# Nanobody variants against Ruegeria HisA1

The target was 1-(5-phosphoribosyl)-5-[(5-phosphoribosylamino)methylideneamino] imidazole-4-carboxamide isomerase 1 (HisA1) from Ruegeria sp.

Target sequence: MMIYPTMELLDGRCVTLDKGNLDAPMIWHVDPVETAKGFAEAGAEWMHLTDFNALQGDSSNQDLVEELIRTAGLPIQLGGGIRSREQAEFWIEKGVGRVVIGTMAAYDPAAVAELAKYYPDQVVLAVDVWQGQVMTEGWRKSGAWTPEAFVKAFGNAPFAGILVTDIDSDMSDLDAQLGLISGLAEQAHSPVIASGVVRSKDDISRLKYLPNISGALVGRALFNKTITLEEAMETAQPNPEPVAEFL

Starting nanobody, numbered sequentially along the chain: EVQLVESGGGLVQPGGSLTLSCAASGFTVSSWYLAWYRQAPGKKRELVAGITAGGNTVYRDSVRGRFTISRDNAKNSVYLQMNSLRAEDTAVYYCVTYTIEGQKMFDYWGQGTLVTVSS

Here is the predicted structure of the unmutated complex.
């Protein structure tokens, strides 16, 4: 299972949001560029990057994101404010490894499915869930979609991944989060990436044994030092002795 | 103790220029994130410009190309050069930093300096 060390940016700072609340971010006192280089030095194959300013239509972080793409030393999966083919192509031309698209996909599924066909292995579908509804516009609007209907609407579109986030769930409600993610993974024709479910290496161990879960984001737990990136990646590696014998 | 003292605000005509200064004490500006925020009457505080510990900069779209954030490590100070000023730039400007002490995040704000752009 792939570990995606995850960085979230607000006003040029690494942050963690409590249930998506932009008005009360937890701010980490670390340099974003040095932190991303640290992910590469630890041996991560990918990182995930969310631009919360761009989610709000604010491009204040653009120069910092371009610097991260050039200097982090690993491929970046970028989300936030990608609302058109032209914006997706802008970031691809800047050298981003993948673009993560949520709002545009909710409003124009056919256009995003076509984009995934044109840019193989470079488009990730974001499925951000709050109270059983797909959220759009930086988690500010409930769309017309249930998560299941949303994923189904794309059919066999060749996404590099489907990134599933349960925004509303408390981390103590892990069984409900895993139920949502596992259920979508059964319907999906692309690899599913879990978001918002890792607080410790025990959570990585649980995800590792779910069918069709290709990866997990690890953000808050890295910054609060609950787990190291090396521990996360080691725990995510295939077990040489099959644990599935216990099923 | 972390302290931030802004100066350089004032009244300026549209198209004019000002340089804001932020004198820092209790920490080294080259090691920390520093930013300028502004607040116009009846509006939320908003980022204007920021500089990371590594020296990378961020700018609000409405000021990019007109404003420049910089730091002077020898003077332990951060500056905001403001050019081509417009009426919408009228606000109280704050110097801001963040620190972690004993596993708690603390934000530090200066007292603010008023910039008035009057036609």
């Amino acid at each position: 299972m792939m570990i995606y060390p995850t960085m979230e940016l607000l006003d040029g700072r690494c942050v963690t949001l409590d249930k998506g609340n932009l008005d009360a971010p937890m701010i980490w006192h670390v340099d974003p560029v040095e932190t991303a280089k640290g992910f590469a030095e630890a041996g991560a194959e990918w990182m995930h990057l969310t631009d919360f300013n761009a989610l709000q239509g604010d491009s204040s972080n653009q120069d910092l994101v371009e610097e991260l793409i050039r200097t982090a030393g690993l491929p970046i999966q970028l989300g936030g404010g990608i609302r058109s083919r032209e914006q997706a192509e802008f970031w691809i031309e800047k050298g981003v490894g993948r673009v993560v698209i949520g709002t545009m996909a909710a409003y124009d599924p056919a256009a995003v499915a076509e984009l995934a066909k044109y840019y193989p292995d470079q488009v990730v579908l974001a499925v951000d869930v709050w109270q059983g509804q797909v959220m759009t516009e930086g988690w500010r609007k409930s769309g017309a979609w249930t998560p299941e209907a949303f994923v189904k609407a794309f059919g066999n579109a060749p996404f590099a991944g489907i990134l599933v986030t349960d925004i509303d769930s408390d981390m103590s409600d892990l069984d409900a989060q895993l139920g949502l993610i596992s259920g979508l993974a059964e319907q999906a024709h692309s690899p599913v990436i879990a978001s918002g479910v890792v607080r410790s290496k025990d959570d990585i161990s649980r995800l590792k044994y779910l069918p069709n879960i290709s990866g997990a984001l690890v953000g808050r737990a890295l910054f609060n030092k609950t787990i190291t990136l090396e521990e996360a990646m080691e725990t995510a590696q295939p077990n040489p002795e099959p644990v599935a014998e216990f099923l | 103790e972390v302290q931030l003292v802004e100066s350089g605000g004032g009244l300026v005509q549209p198209g004019g220029s000002l340089t804001l200064s932020c004198a820092a004490s209790g920490f080294t500006v080259s090691s920390w994130y520093l930013a300028w925020y502004r607040q116009a009457p009846g509006k939320k505080r908003e980022l204007v410009a920021g500089i990371t510990a590594g020296g990378n900069t961020v700018y609000r779209d409405s000021v990019r190309g007109r404003f420049t954030i910089s730091r002077d490590n020898a003077k332990n100070s951060v500056y905001l050069q403001m050019n081509s000023l417009r009426a919408e730039d009228t606000a109280v400007y704050y110097c801001v930093t963040y620190t972690i002490e004993g596993q708690k995040m603390f934000d530090y704000w200066g007292q603010g300096t008023l910039v008035t752009v009057s036609s």

All structures and outcomes described here were predicted by computation, and none was measured.

## Asn56Ser and Gln103Glu

In the starting binder, the first template, Asn56 in CDR2 lay against target Leu64, while Gln103 in CDR3 made no lasting contact. The Asn56Ser/Gln103Glu variant was predicted to bind far more strongly and became the template.

Ser56 hydrogen-bonded to target Glu67, Glu103 stayed free, and binder Tyr33 lost contact with target Gly12. A short hydroxyl side chain probably suited the nearby carboxylate, although neither mutation was tested alone.

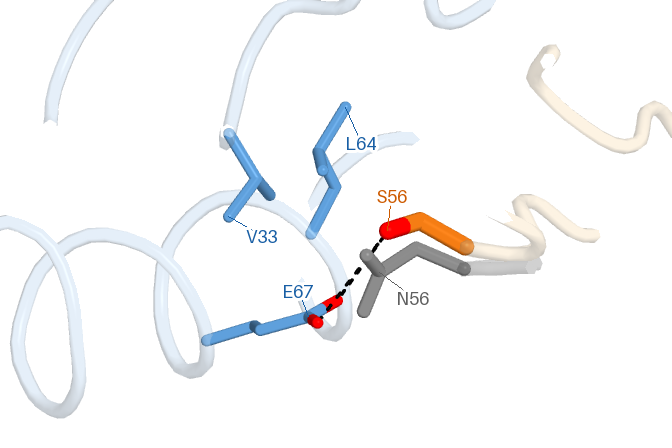
Asn56Ser beside target Val33, Leu64 and Glu67, with the old side chain in gray, the new one in orange and target residues in blue. Dashes in these pictures mark polar contacts in a single prediction; the discussion ignores those that don't recur across predictions.

## Tyr59Thr and Met105Leu

Binder Tyr59 in CDR2 hydrogen-bonded through its backbone to target Ser60, and Met105 in CDR3 rested on target Ile27, Trp28 and His29. The Tyr59Thr/Met105Leu variant's predicted affinity was roughly maintained, and the template was kept.

Thr59 preserved the backbone pairing with Ser60, a bond that needs no particular side chain. Leu105 reached only Ile27, and binder Arg64 lost its hydrogen bond to the backbone of target Ser59. The lost contacts apparently mattered little.

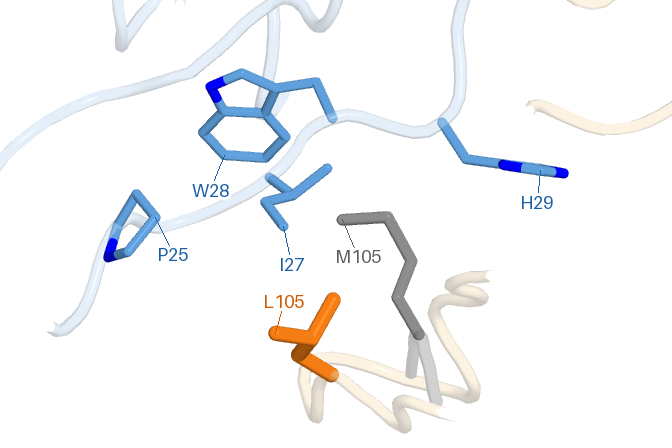
Met105Leu with target Pro25, Ile27, Trp28 and His29.

## Gly54Leu and Ile100Met

The backbone of binder Gly54 in CDR2 hydrogen-bonded to target Asp31, and Ile100 in CDR3 touched target His29. With Gly54Leu and Ile100Met, the binder was predicted to bind far less tightly than the template, and both were dropped.

The variant could not be placed reliably on the target, so its contacts offered no explanation. Leucine may have strained a turn that suited glycine, but Met100 could also have been responsible.

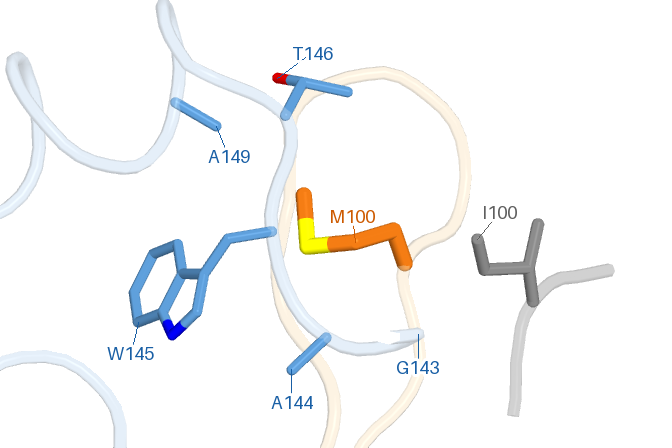
Ile100Met with target Gly143, Ala144, Trp145, Thr146 and Ala149, the template overlaid on the variant's pose.

## Tyr33Ser and Ile100Leu

Binder Tyr33 in CDR1 hydrogen-bonded to the backbone of target Asp11 and leaned on target Arg13, while Ile100 met target His29. Introduced into the template, Tyr33Ser and Ile100Leu produced a large loss in computed binding and were not retained.

No dependable binding mode emerged. Serine keeps a hydroxyl but lacks tyrosine's reach and ring, so it probably could not replace those contacts. The effect of Leu100 was not separated.

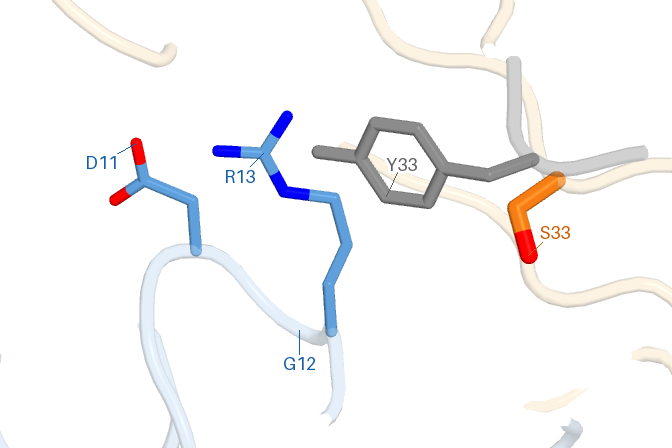
Tyr33Ser with target Asp11, Gly12 and Arg13.

## Ser56Asn and Glu103Met

Binder Ser56 hydrogen-bonded to target Glu67, whereas Glu103 had no consistent partner. For predicted binding, Ser56Asn with Glu103Met was very harmful, and the template stood.

The variant's position on the target was uncertain. Restoring asparagine may have cost the bond to Glu67, but position 103 changed too and lost its charge, leaving the cause unresolved.

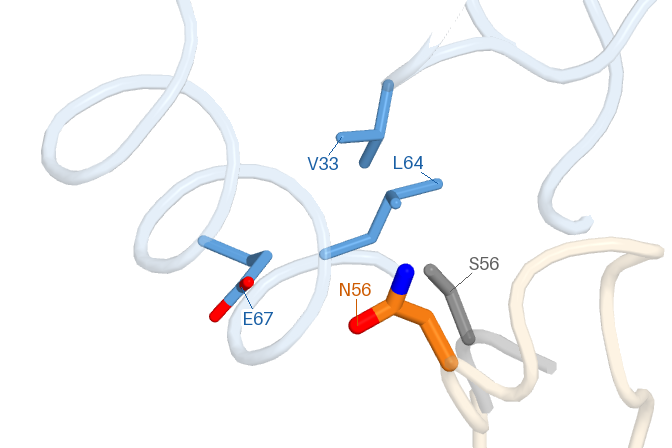
Ser56Asn with target Val33, Leu64 and Glu67.

## Tyr33His and Ser56Asn

In the template, Tyr33 engaged target Asp11 and Arg13, and Ser56 bonded to target Glu67. The Tyr33His/Ser56Asn variant seemed, as modelled, to bind far less strongly and was set aside.

Its placement was too doubtful to assign contacts. Histidine is aromatic but shorter than tyrosine and may have fallen short of the Asp11 backbone. Asn56, shared with other poorly ranked designs, could equally have caused the loss.

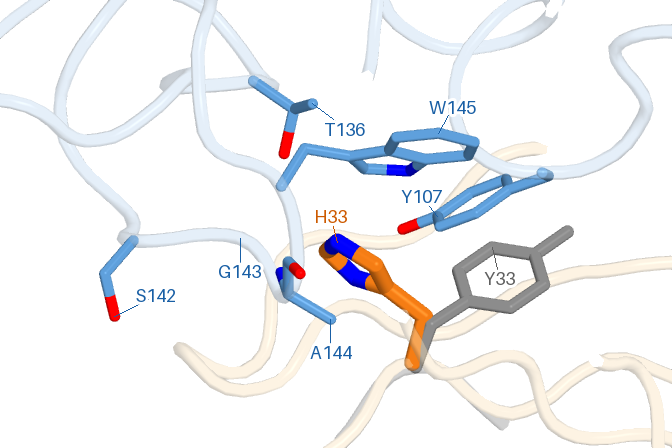
Tyr33His with target Tyr107, Thr136, Ser142, Gly143, Ala144 and Trp145, the template overlaid on the variant's pose.

## Ala53Gln and Ile100Gln

Binder Ala53 in CDR2 only grazed target Asp31, and Ile100 contacted target His29. The Ala53Gln/Ile100Gln variant's predicted affinity increased greatly, and it became the template.

Gln53 lay against target Val30 and Asp31 and hydrogen-bonded to the Val30 backbone. Gln100 spread across target Met26, Trp28 and His29 and bonded to the His29 backbone. Binder Glu103 gained contact with target Trp28 and a salt bridge to target Arg220, while binder Val58 met target Ser60. Glutamine's length and terminal amide plausibly suited the accessible backbone of this target loop, although each mutation's share was unknown.

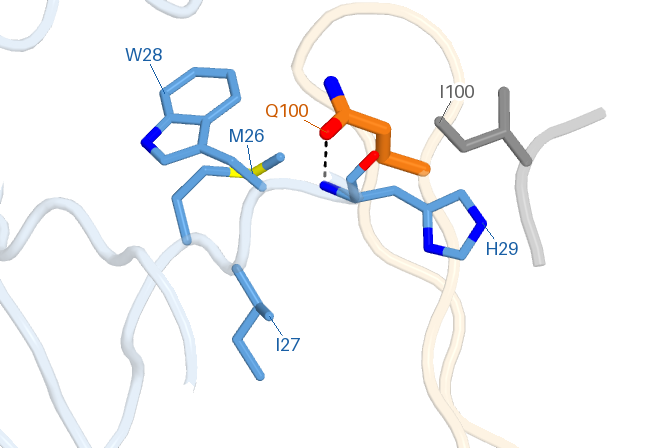
Ile100Gln with target Met26, Ile27, Trp28 and His29, the preceding template overlaid on the variant's pose.

## Trp32His

Binder Trp32 in CDR1 rested against target His29. With Trp32His, the binder was expected to bind about as tightly, so the template was unchanged.

His32 kept that contact, and the backbone of binder Ser31 gained a hydrogen bond to His29. The large indole ring therefore seemed unnecessary.

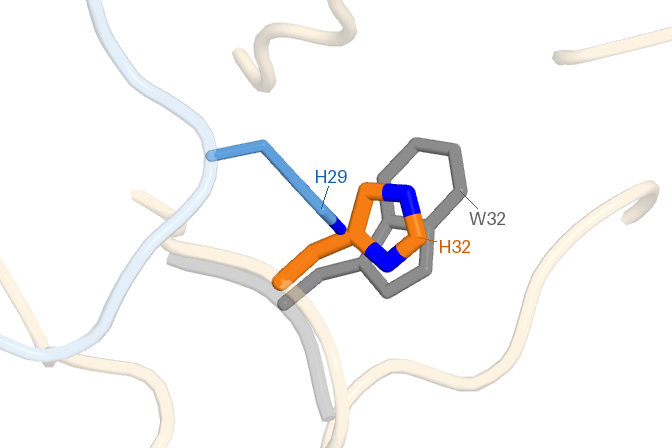
Trp32His with target His29.

## Tyr59Ser

Binder Tyr59 held target Ser60 through main-chain hydrogen bonding. Introduced into the template, Tyr59Ser produced essentially no change in predicted binding and was not adopted.

The new serine kept the backbone pairing, although binder Val58 lost contact with target Ser60. As with threonine, the result suggested that the tyrosine ring contributed little.

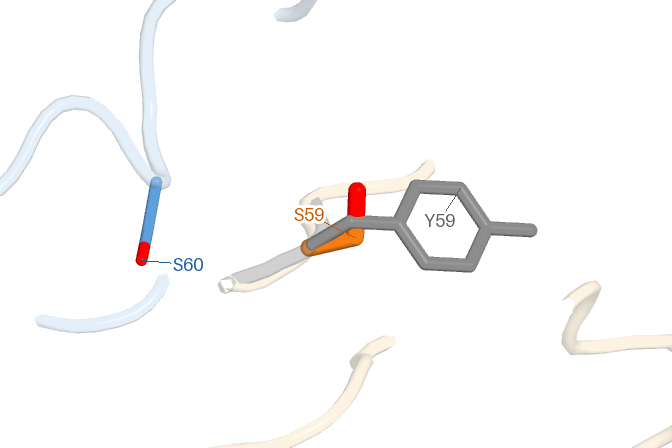
Tyr59Ser with target Ser60.

## Trp32Ser

Trp32Ser replaced the binder ring that lay on target His29 with a small polar group. For computed binding, the mutation was inconsequential, and the template kept Trp32.

Ser32 made no persistent contact. Binder Gln53 and Asp61 lost their hydrogen bonds to target Val30 and Ser59, respectively, and binder Val58 parted from target Ser60. Gains may have offset these losses: the backbone of binder Thr99 bonded to target His29, and binder Arg64 settled against target Asp63.

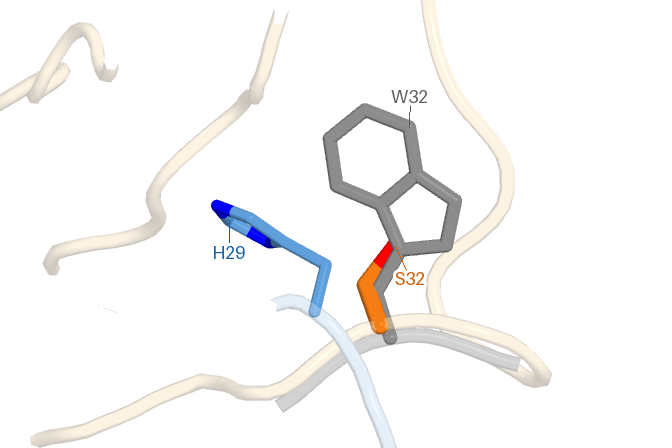
Trp32Ser with target His29.

## Trp32Asn

Trp32Asn put a short amide in place of the same binder ring beside target His29. The variant was predicted to bind slightly more strongly and became the template.

Asn32 still touched His29, and the backbone of binder Ser31 hydrogen-bonded to that histidine, while binder Gln53 lost its packing against target Val30. The Ser31 bond had also appeared with His32 without benefit, so the contacts did not fully explain this small gain.

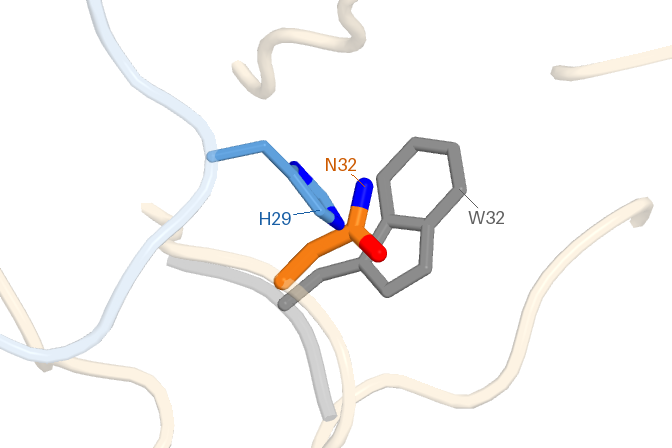
Trp32Asn with target His29.

## Thr52Met and Ser56Phe

Binder Thr52 in CDR2 hydrogen-bonded to target Asp31 and touched target Pro32, and Ser56 bonded to target Glu67. The Thr52Met/Ser56Phe variant's predicted affinity decreased sharply, and the template was retained.

No trustworthy complex was obtained. Both mutations exchanged a hydroxyl facing a carboxylate for hydrophobic bulk, which probably removed hydrogen bonds and crowded the interface. Either could have dominated.

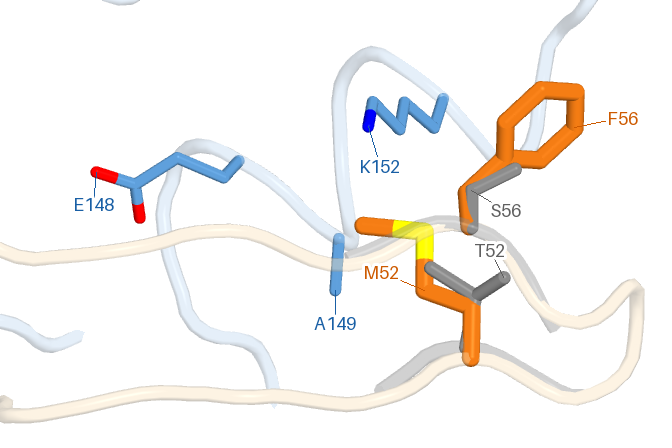
Thr52Met and Ser56Phe with target Glu148, Ala149 and Lys152, the template overlaid on the variant's pose.

## Gln53Arg and Gly54Lys

Binder Gln53 bonded to the backbone of target Val30 and touched target Asp31, which also bonded to the backbone of binder Gly54. With Gln53Arg and Gly54Lys, the binder was modelled as binding slightly less tightly, and neither was carried forward.

Arg53 contacted target His29 and Val30 and bonded to the His29 backbone instead. Lys54 kept the backbone bond and lay against target Asp31 and Glu34. Binder Gln100, however, lost contact with target Met26 and Trp28, and binder Asp61 lost its bond to target Ser59. These losses may have outweighed any attraction to the acidic patch.

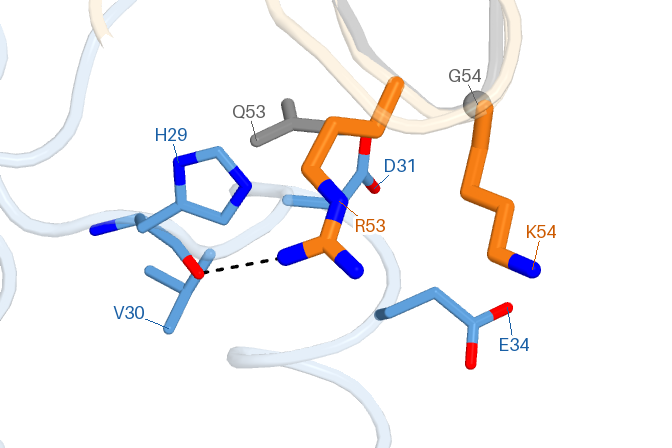
Gln53Arg and Gly54Lys with target His29, Val30, Asp31 and Glu34.

## Gln100Tyr

Binder Gln100 covered target Met26, Trp28 and His29 and bonded to the His29 backbone. Introduced into the template, Gln100Tyr produced no net change in predicted binding and was not kept.

Tyr100 contacted target Met26, Ile27 and His29 and bonded to the Ile27 backbone. Binder Ser31 and Gln53 lost their hydrogen bonds to the target, and binder Tyr33 left target Gly12. Tyrosine apparently served like glutamine, combining reach with a polar tip.

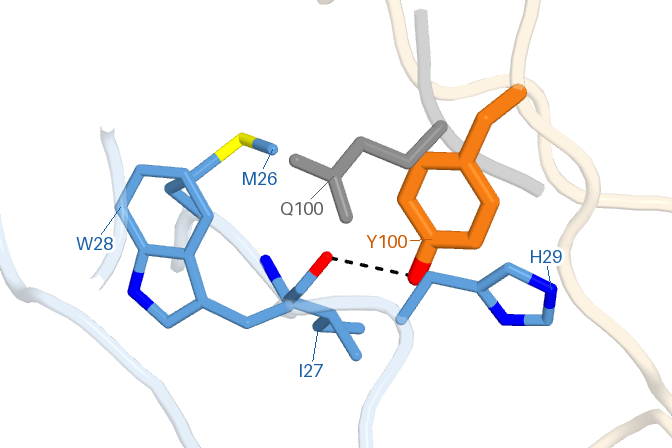
Gln100Tyr with target Met26, Ile27, Trp28 and His29.

## Final design and the target's preferences

The best design was the Trp32Asn variant, which also carried Ala53Gln, Asn56Ser, Ile100Gln and Gln103Glu. It was predicted to bind far better than the start, and its interface was modelled with confidence.

Final sequence: EVQLVESGGGLVQPGGSLTLSCAASGFTVSSNYLAWYRQAPGKKRELVAGITQGGSTVYRDSVRGRFTISRDNAKNSVYLQMNSLRAEDTAVYYCVTYTQEGEKMFDYWGQGTLVTVSS

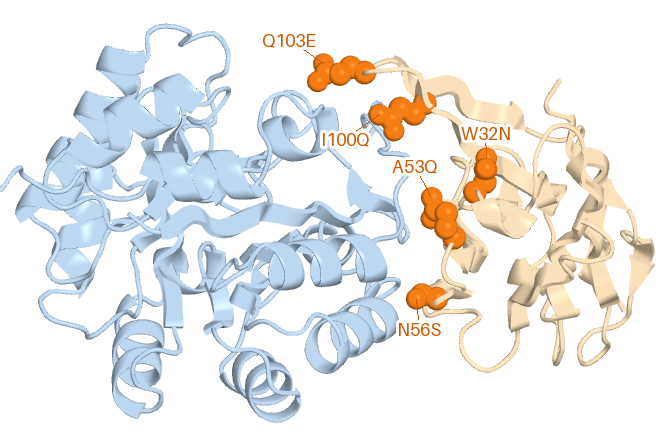
The final complex, with the target in pale blue, the binder in pale orange and side chains that differ from the start as orange spheres.

The predictions favored long, polar-tipped side chains that reached the backbone of the target loop from Met26 to Asp31: glutamine at binder position 53, and glutamine or tyrosine at 100. They also favored small hydroxyl residues at 52 and 56, facing target Asp31 and Glu67, and tyrosine at 33, beside target Asp11 and Arg13. Binder Glu103 ultimately contacted target Trp28 and Asn224. Binder Tyr37, Leu47, Val58, Asp61, Arg64 and Tyr98 also formed part of the interface but were never varied.

Binder positions 32, 59 and 105 tolerated the replacements tried, with a slight preference for asparagine at 32. The predictions disfavored hydrophobic bulk at 52, 54 and 56, shorter residues at 33, asparagine at 56 and, mildly, paired positive charges at 53 and 54. Methionine or leucine at 100 and methionine at 103 likewise appeared only in much poorer variants. All these cautions came from double mutations, so they applied most firmly to the combinations tested.